How does a helical binder cover the greasy side chains of a strand surface while also satisfying exposed backbone groups and a neighboring acidic loop? That is the problem posed by this site on the archaeal cell division protein SepF.

Target sequence: MALDFLKSEENDEPTPDNSEFVELDAEPSDAENRDVTIRAETLNELDDVDRAQKHLRNGDIVWVNIKQLRGRDMSNLKRAVKRLRKTVQSVDGDMAGVDEDWIIASPSYASIARSEG

Starting minibinder, 80 residues: SSVLELAIEIFRAFVRALRSGKVPDPEEMEEEVVAFANALQRERDPEERERRAEELVRLLESGEFERAREFIREYVREMQ

The predicted pose of the binder on its target:
């Protein structure tokens, strides 16, 4: 008894017909259509990182200037970055340095382009 | 490109401009750049969003900081 068989009526011809429509990205991130806020914070002291952590837990992107704290207290800078990283991990987000004086951190629905390099 | 990717490109260009030492009012201009990035999310046309971000990056990279500030203020006002 021959079993018949699945049918494949899908026209999935991978035609390189003209890829000017690079919208094959099927809205992979709904974050583009949400009301996302980008917050800026400056760390002068260790406890200033609390505001950046709060922003991340609220679903915001945070742009953090670490230059002042780096110049004043490298030990507290390391502690602040560690706290920030733990919060990023807890929200399943991402973070990356930009230059030596800045950090960008984001919640899970956004990716930081430099994380691939 | 997503709003996040465009914002990162803008911030990267701004940080490079800060390293040049020629940015006229760095703290105020940082606030203006952040406001621009937030205004971008109100732009619902992805092509217009990308065009606006690329123009600001171009002005920052070329050192045209007065024009960059005028461009930011006009766009933020437009998107209110």
């Amino acid at each position: 008894m021959a079993l018949d068989f699945l049918k494949s009526e899908e026209n999935d011809e991978p035609t390189p017909d003209n890829s000017e429509f690079v919208e094959l990205d099927a809205e992979p991130s709904d974050a583009e259509n949400r009301d996302v806020t980008i917050r800026a914070e400056t760390l002068n002291e260790l406890d200033d990182v609390d505001r950046a952590q709060k922003h991340l837990r609220n679903g915001d992107i945070v742009w953090v200037n670490i230059k002042q704290l780096r110049g004043r207290d490298m030990s507290n800078l390391k502690r602040a970055v560690k706290r920030l990283r733990k919060t990023v991990q807890s929200v399943d987000g991402d973070m990356a340095g930009v230059d030596e004086d800045w950090i960008i951190a984001s919640p899970s629905y956004a990716s930081i382009a430099r994380s691939e390099g | 490109s997503s709003v996040l990717e465009l914002a990162i490109e803008i911030f990267r260009a701004f940080v490079r401009a800060l390293r040049s030492g020629k940015v006229p009012d760095p703290e105020e201009m940082e606030e203006e750049v952040v406001a621009f990035a937030n205004a971008l999310q109100r732009e619902r046309d992805p092509e217009e969003r990308e065009r606006r971000a690329e123009e600001l990056v171009r002005l920052l990279e070329s050192g045209e900081f007065e024009r960059a500030r005028e461009f930011i203020r006009e766009y933020v006002r437009e998107m209110q």

Every binding outcome here is computed from a predicted structure, and neither structures nor outcomes are measured. Each round mutates the binder and compares it with the reference, the best design so far.

Round 1. Is predicted binding tighter or looser after V15A?

Result: Neither, really, so the reference stands. In helix 1, valine touches target W63, D99 and W102, whereas alanine reaches only D99. Its contacts with the tryptophans appear dispensable here.

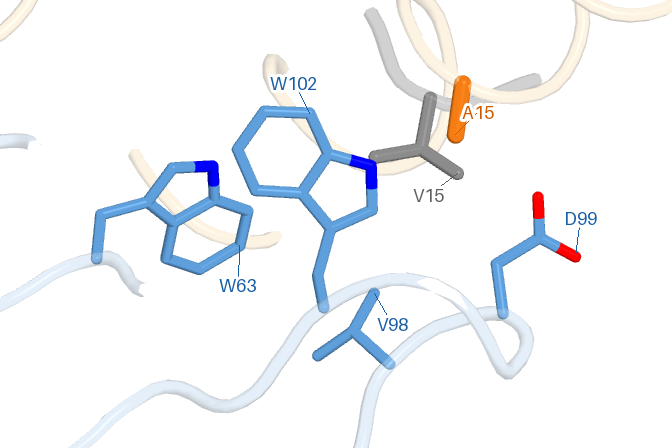
V15A near target W63, D99 and W102, with the old side chain gray, the new one orange and target residues blue. In every panel, a dashed line is a polar contact in that particular model; the text counts only contacts that most of the models share.

Round 2. Is Q41L predicted to be deleterious to binding?

Result: No; it is highly advantageous, and the variant becomes the reference. In helix 2, glutamine touches target V36 and hydrogen-bonds to its backbone. Leucine gives up that bond but lies against both V36 and I38, while binder F11 loses target I38. This aliphatic patch seems to reward nonpolar cover more than the hydrogen bond.

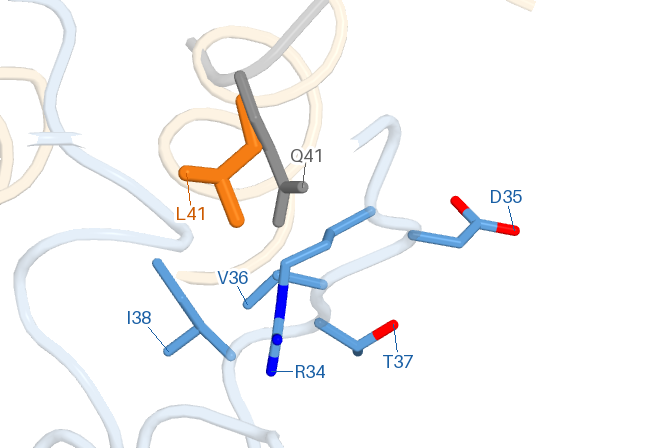
Q41L beside target V36, T37 and I38.

Round 3. Can I order V3W without worrying about losing binding?

Result: No, predicted binding drops. Valine, early in helix 1, has no consistent partner. Tryptophan reaches target I38 and I61, but the binder moves and its L41 loses target I38. The new contacts may come at the expense of better ones.

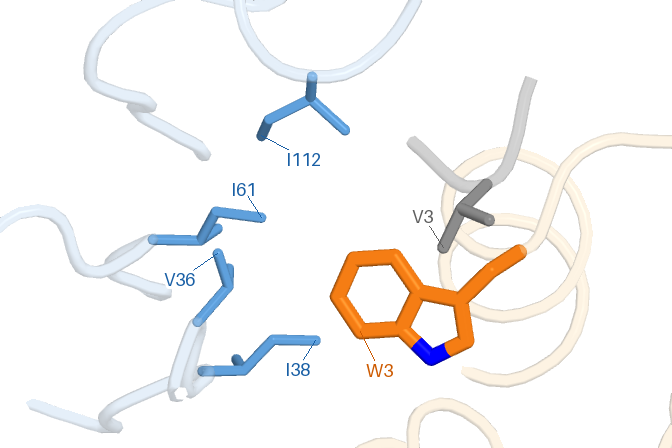
V3W with target V36, I38 and I61.

Round 4. Tighter or looser binding after F11Q?

Result: Much looser, as modelled. This helix 1 phenylalanine rests against target W63. Glutamine touches W63, W102 and I104 in a shifted pose, but burying a polar amide among such nonpolar neighbors is probably costly.

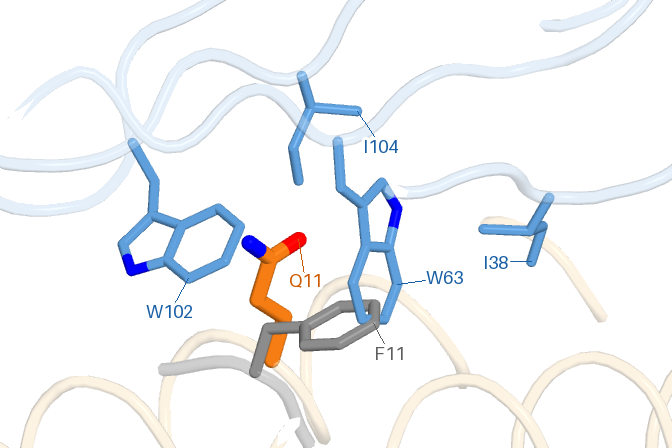
F11Q among target W63, W102 and I104.

Round 5. Is V34F deleterious to binding?

Result: Yes, severely so in the prediction. In helix 2, valine meets target I38; phenylalanine meets A40 and W63 instead, and the binder repositions. The ring may be too bulky to let the helix sit as before.

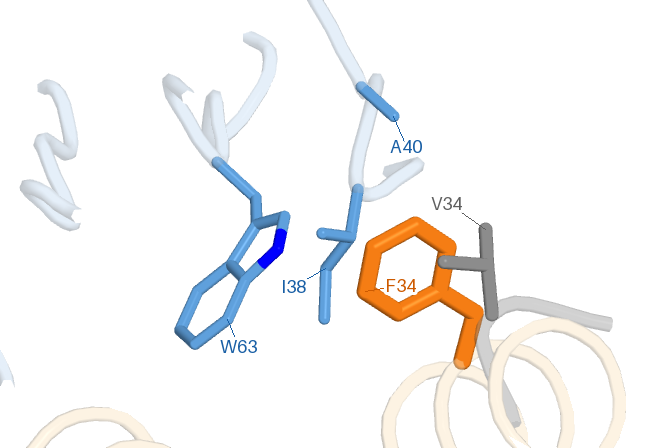
V34F with target I38, A40 and W63.

Round 6. Can I order A7R without risking binding?

Result: No, binding is expected to fall sharply. The helix 1 alanine grazes target I38, and arginine only brushes I38 and I61 as the binder shifts. A long, charged side chain probably fits poorly beside these isoleucines, which offer no countercharge.

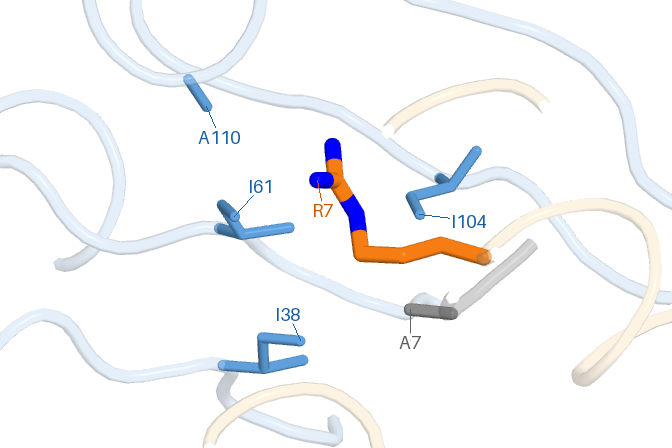
A7R near target I38, I61 and I104.

Round 7. Tighter or looser after E9L+F11M+N38K?

Result: Far looser, by prediction. Beforehand, binder E9 has no stable contact, binder F11 touches target W63, and binder N38, in helix 2, lies against target I38 and hydrogen-bonds to its backbone. The variant cannot be placed reliably. Losing that bond is a plausible cause, but no single mutation can be blamed.

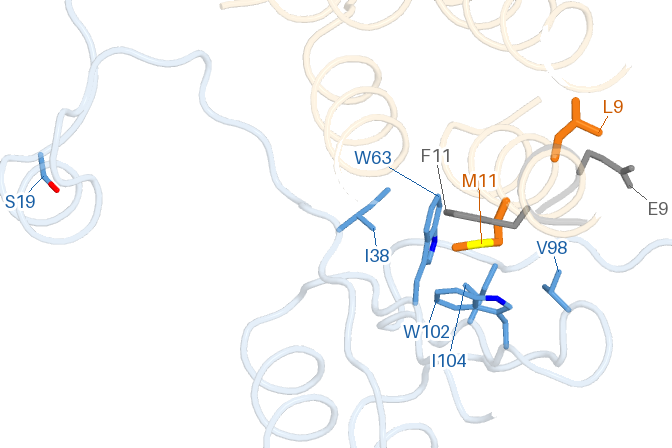
F11M and E9L, with target residues including I38, W63 and W102.

Round 8. Does R19K harm predicted binding?

Result: No; it helps, and is carried forward. Lysine preserves the salt bridge from helix 1 to target D99 and also nestles against that residue. In the adjusted pose, binder F11 regains target I38 and binder V15 gains target V98. The shorter cation may seat the helix better against the acidic loop.

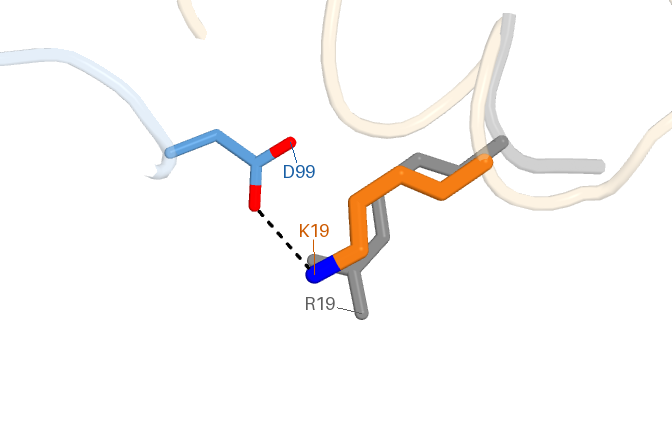
R19K beside target D99.

Round 9. Can I order L4M and expect to keep binding?

Result: No, computed binding weakens. In helix 1, leucine contacts target I61, S106 and I112; methionine loses I112. Contacts rearrange farther along, with binder V15 leaving target W63 and V98. Branched leucine may steady this end better than flexible methionine.

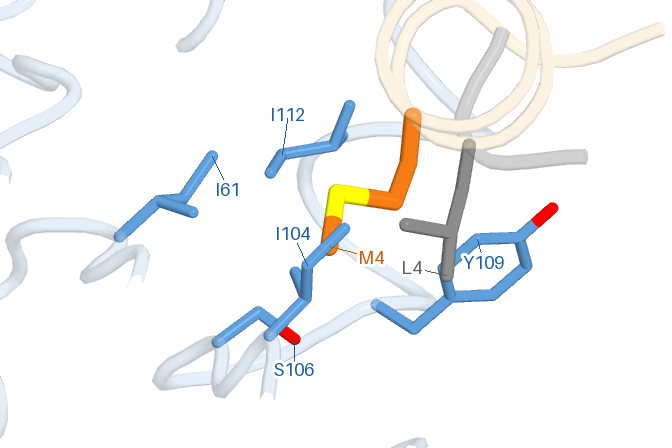
L4M with target I61, S106 and I112.

Round 10. Tighter or looser after R42N?

Result: Much looser in the model. This helix 2 arginine only skims target D35 and T37, and asparagine has no lasting contact. The binder shifts, its L4 losing target I112 and its L41 losing target T37. Attraction to D35 might matter, but such faint contacts do not explain so large a drop.

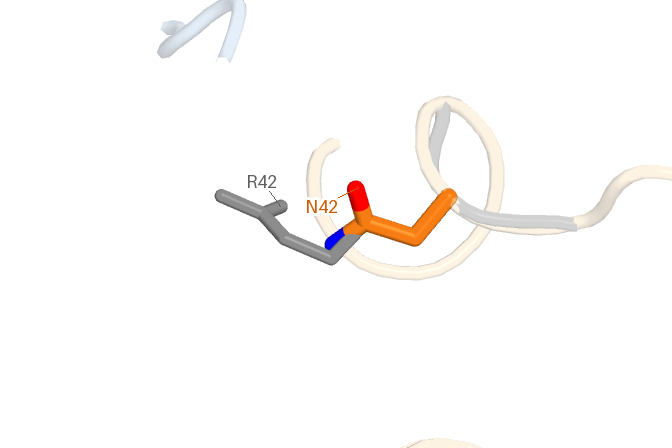
R42N, with the old binder laid onto the new pose and no target residue close enough to draw.

Round 11. Is V3I+F11L+V15A deleterious to binding?

Result: No; it is predicted to be advantageous, and all three helix 1 mutations enter the reference. Position 3 loses its contact and backbone hydrogen bond with target E116. Position 11 keeps target W63 and trades I38 and I104 for V98 and W102. Position 15 lets go of target W63, V98 and W102, keeping D99.

As the binder resettles, its V33 and V34 reach target W63 and its K19 adds a salt bridge to target E100. Smaller side chains may let both helices close around that tryptophan. V15A alone is neutral in an earlier background, and the credit here cannot be divided.

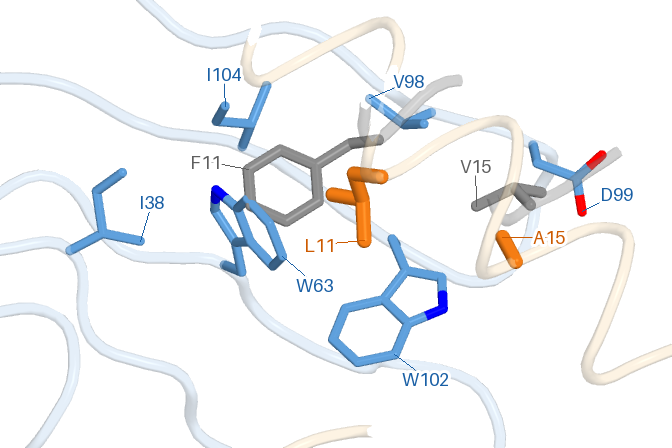
F11L and V15A with target W63, V98, D99 and W102.

Round 12. Can I order V34Y without worrying about binding?

Result: No, predicted binding drops steeply. Valine touches target W63, whereas tyrosine lies against R39 and A40. Binder L18 loses target W102, and binder K19 loses its bridge to target E100. As with phenylalanine, an aromatic ring seems too large here.

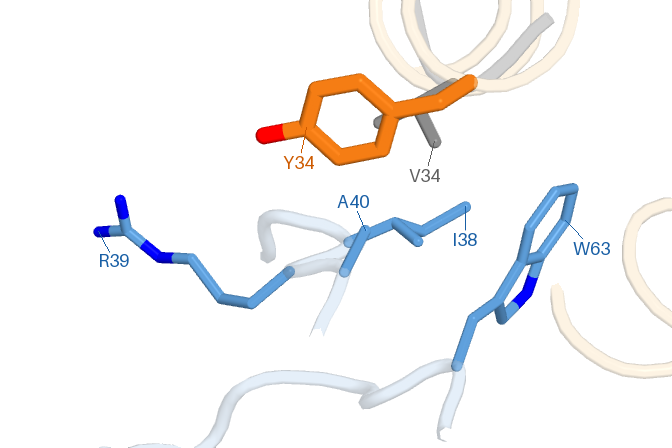
V34Y near target R39, A40 and W63.

Round 13. Tighter or looser after A7I+A15P+V34I?

Result: Far looser, as computed. Position 7 goes from grazing target W63 and I104 to contacting I38. Position 15 swaps target D99 for W63, V98 and W102, and position 34 adds target A40. Meanwhile binder L11 loses target V98 and W102, and binder K19 its bridge to target D99. Proline may distort helix 1, though its effect is not isolated.

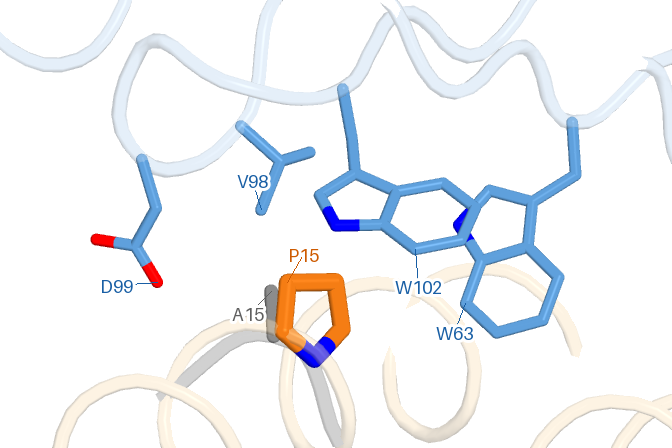
A15P with target W63, V98, D99 and W102, the old binder laid onto the new pose.

Round 14. Is L11Y deleterious to predicted binding?

Result: Yes, strongly. Leucine contacts target W63, V98 and W102; tyrosine keeps both tryptophans but exchanges V98 for I104. Since earlier references accommodate phenylalanine, the trouble may be the hydroxyl, or the fit of a ring in the current pose.

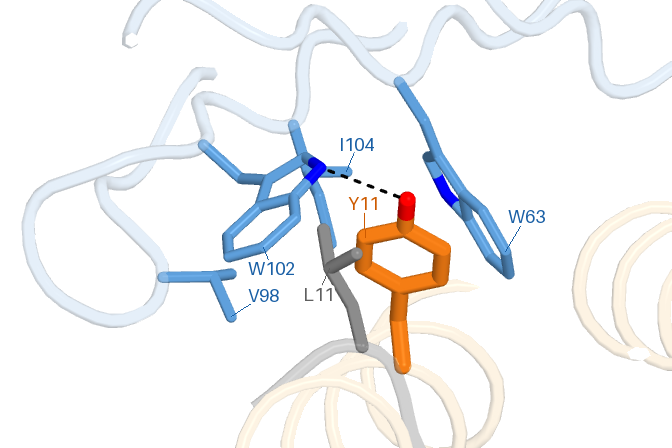
L11Y among target W63, V98, W102 and I104.

Round 15. Can I order V33E without sacrificing binding?

Result: No, a large loss is predicted. This helix 2 valine leans on target W63, and the glutamate variant yields no trustworthy pose. Burying a carboxylate against the tryptophan is probably unfavorable.

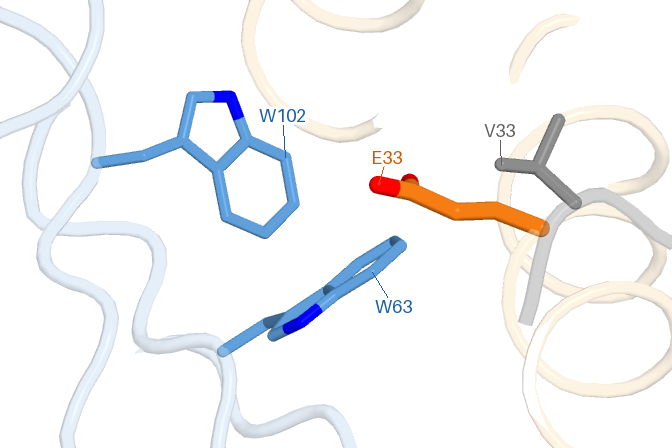
V33E near target W63 and W102, the variant laid onto the earlier design's pose.

Round 16. Tighter or looser after L11Q+A15G+R16K?

Result: Much looser, according to the prediction. In the reference, binder L11 touches target W63, V98 and W102, while binder A15 touches target D99 and binder R16 forms a salt bridge with it. The variant's placement is too uncertain to give new contacts. Glutamine at 11 echoes round 4, and glycine may destabilize helix 1, but the three effects cannot be separated.

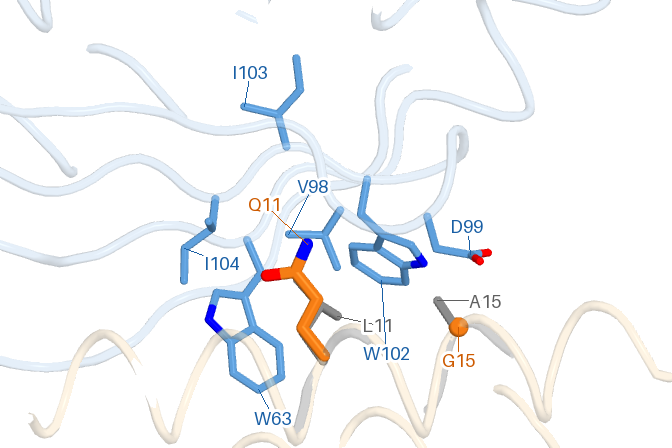
L11Q and A15G near target W63, D99 and W102, the variant laid onto the earlier design's pose.

Round 17. Is V34I on its own deleterious?

Result: Yes, modelled binding is far weaker. Isoleucine retains valine's contact with target W63 and adds A40, but the binder moves. Even one extra carbon seems to crowd this spot, so round 13 might fare badly even without its proline.

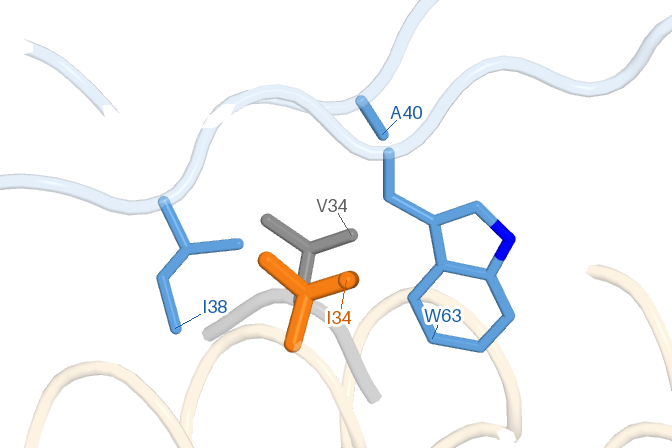
V34I beside target I38, A40 and W63.

Round 18. Can I order I8F without fear of losing binding?

Result: No, binding is expected to weaken greatly. In helix 1, isoleucine touches target I104, and phenylalanine adds L24 and I61. In the altered pose, binder L11 loses target V98 and W102, and binder V33 loses target W63. The ring may lever the binder out of a better central fit.

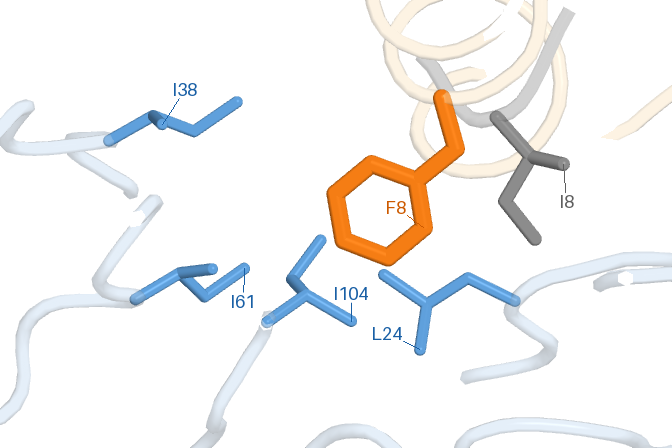
I8F with target L24, I61 and I104, the old binder laid onto the new pose.

The best design overall is the reference from round 11, carrying V3I+F11L+V15A+R19K+Q41L. It is predicted to bind far better than the start, with a confidently modelled interface.

Final sequence: SSILELAIEILRAFARALKSGKVPDPEEMEEEVVAFANALLRERDPEERERRAEELVRLLESGEFERAREFIREYVREMQ

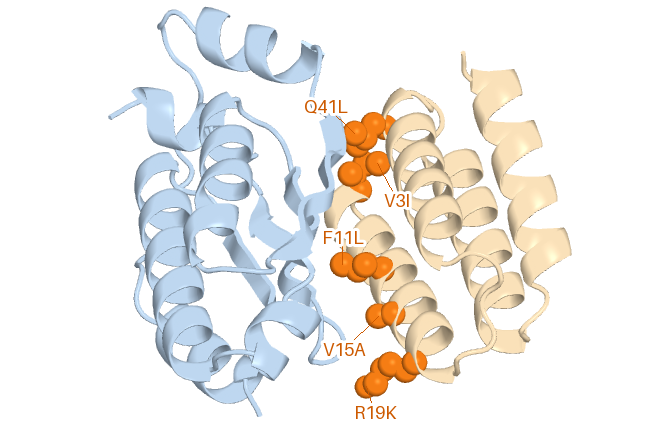
The final complex, with the target pale blue, the binder pale orange and side chains that differ from the start as orange spheres.

The predictions favor compact nonpolar cover over target W63, V98 and W102, supplied by binder L11, L18, V33, V34 and A37, with alanine sufficient at 15. To one side, binder L4 and I8 cover target I104. Leucine at binder position 41 suits target V36 and I38, next to the hydrogen bond from binder N38 to the target backbone. At the acidic loop, target D99 and E100 are met by positive charges, binder R16 and K19, with lysine preferred at 19. Binder R42 is worth keeping, although the reason is unclear.

On the binder, the predictions disfavor anything larger than valine at 34, polar groups at 11, arginine at 7, glutamate at 33, methionine at 4, and aromatic bulk at 3 or 8. Touching more of this target is often no help when it disturbs the fit of the two helices.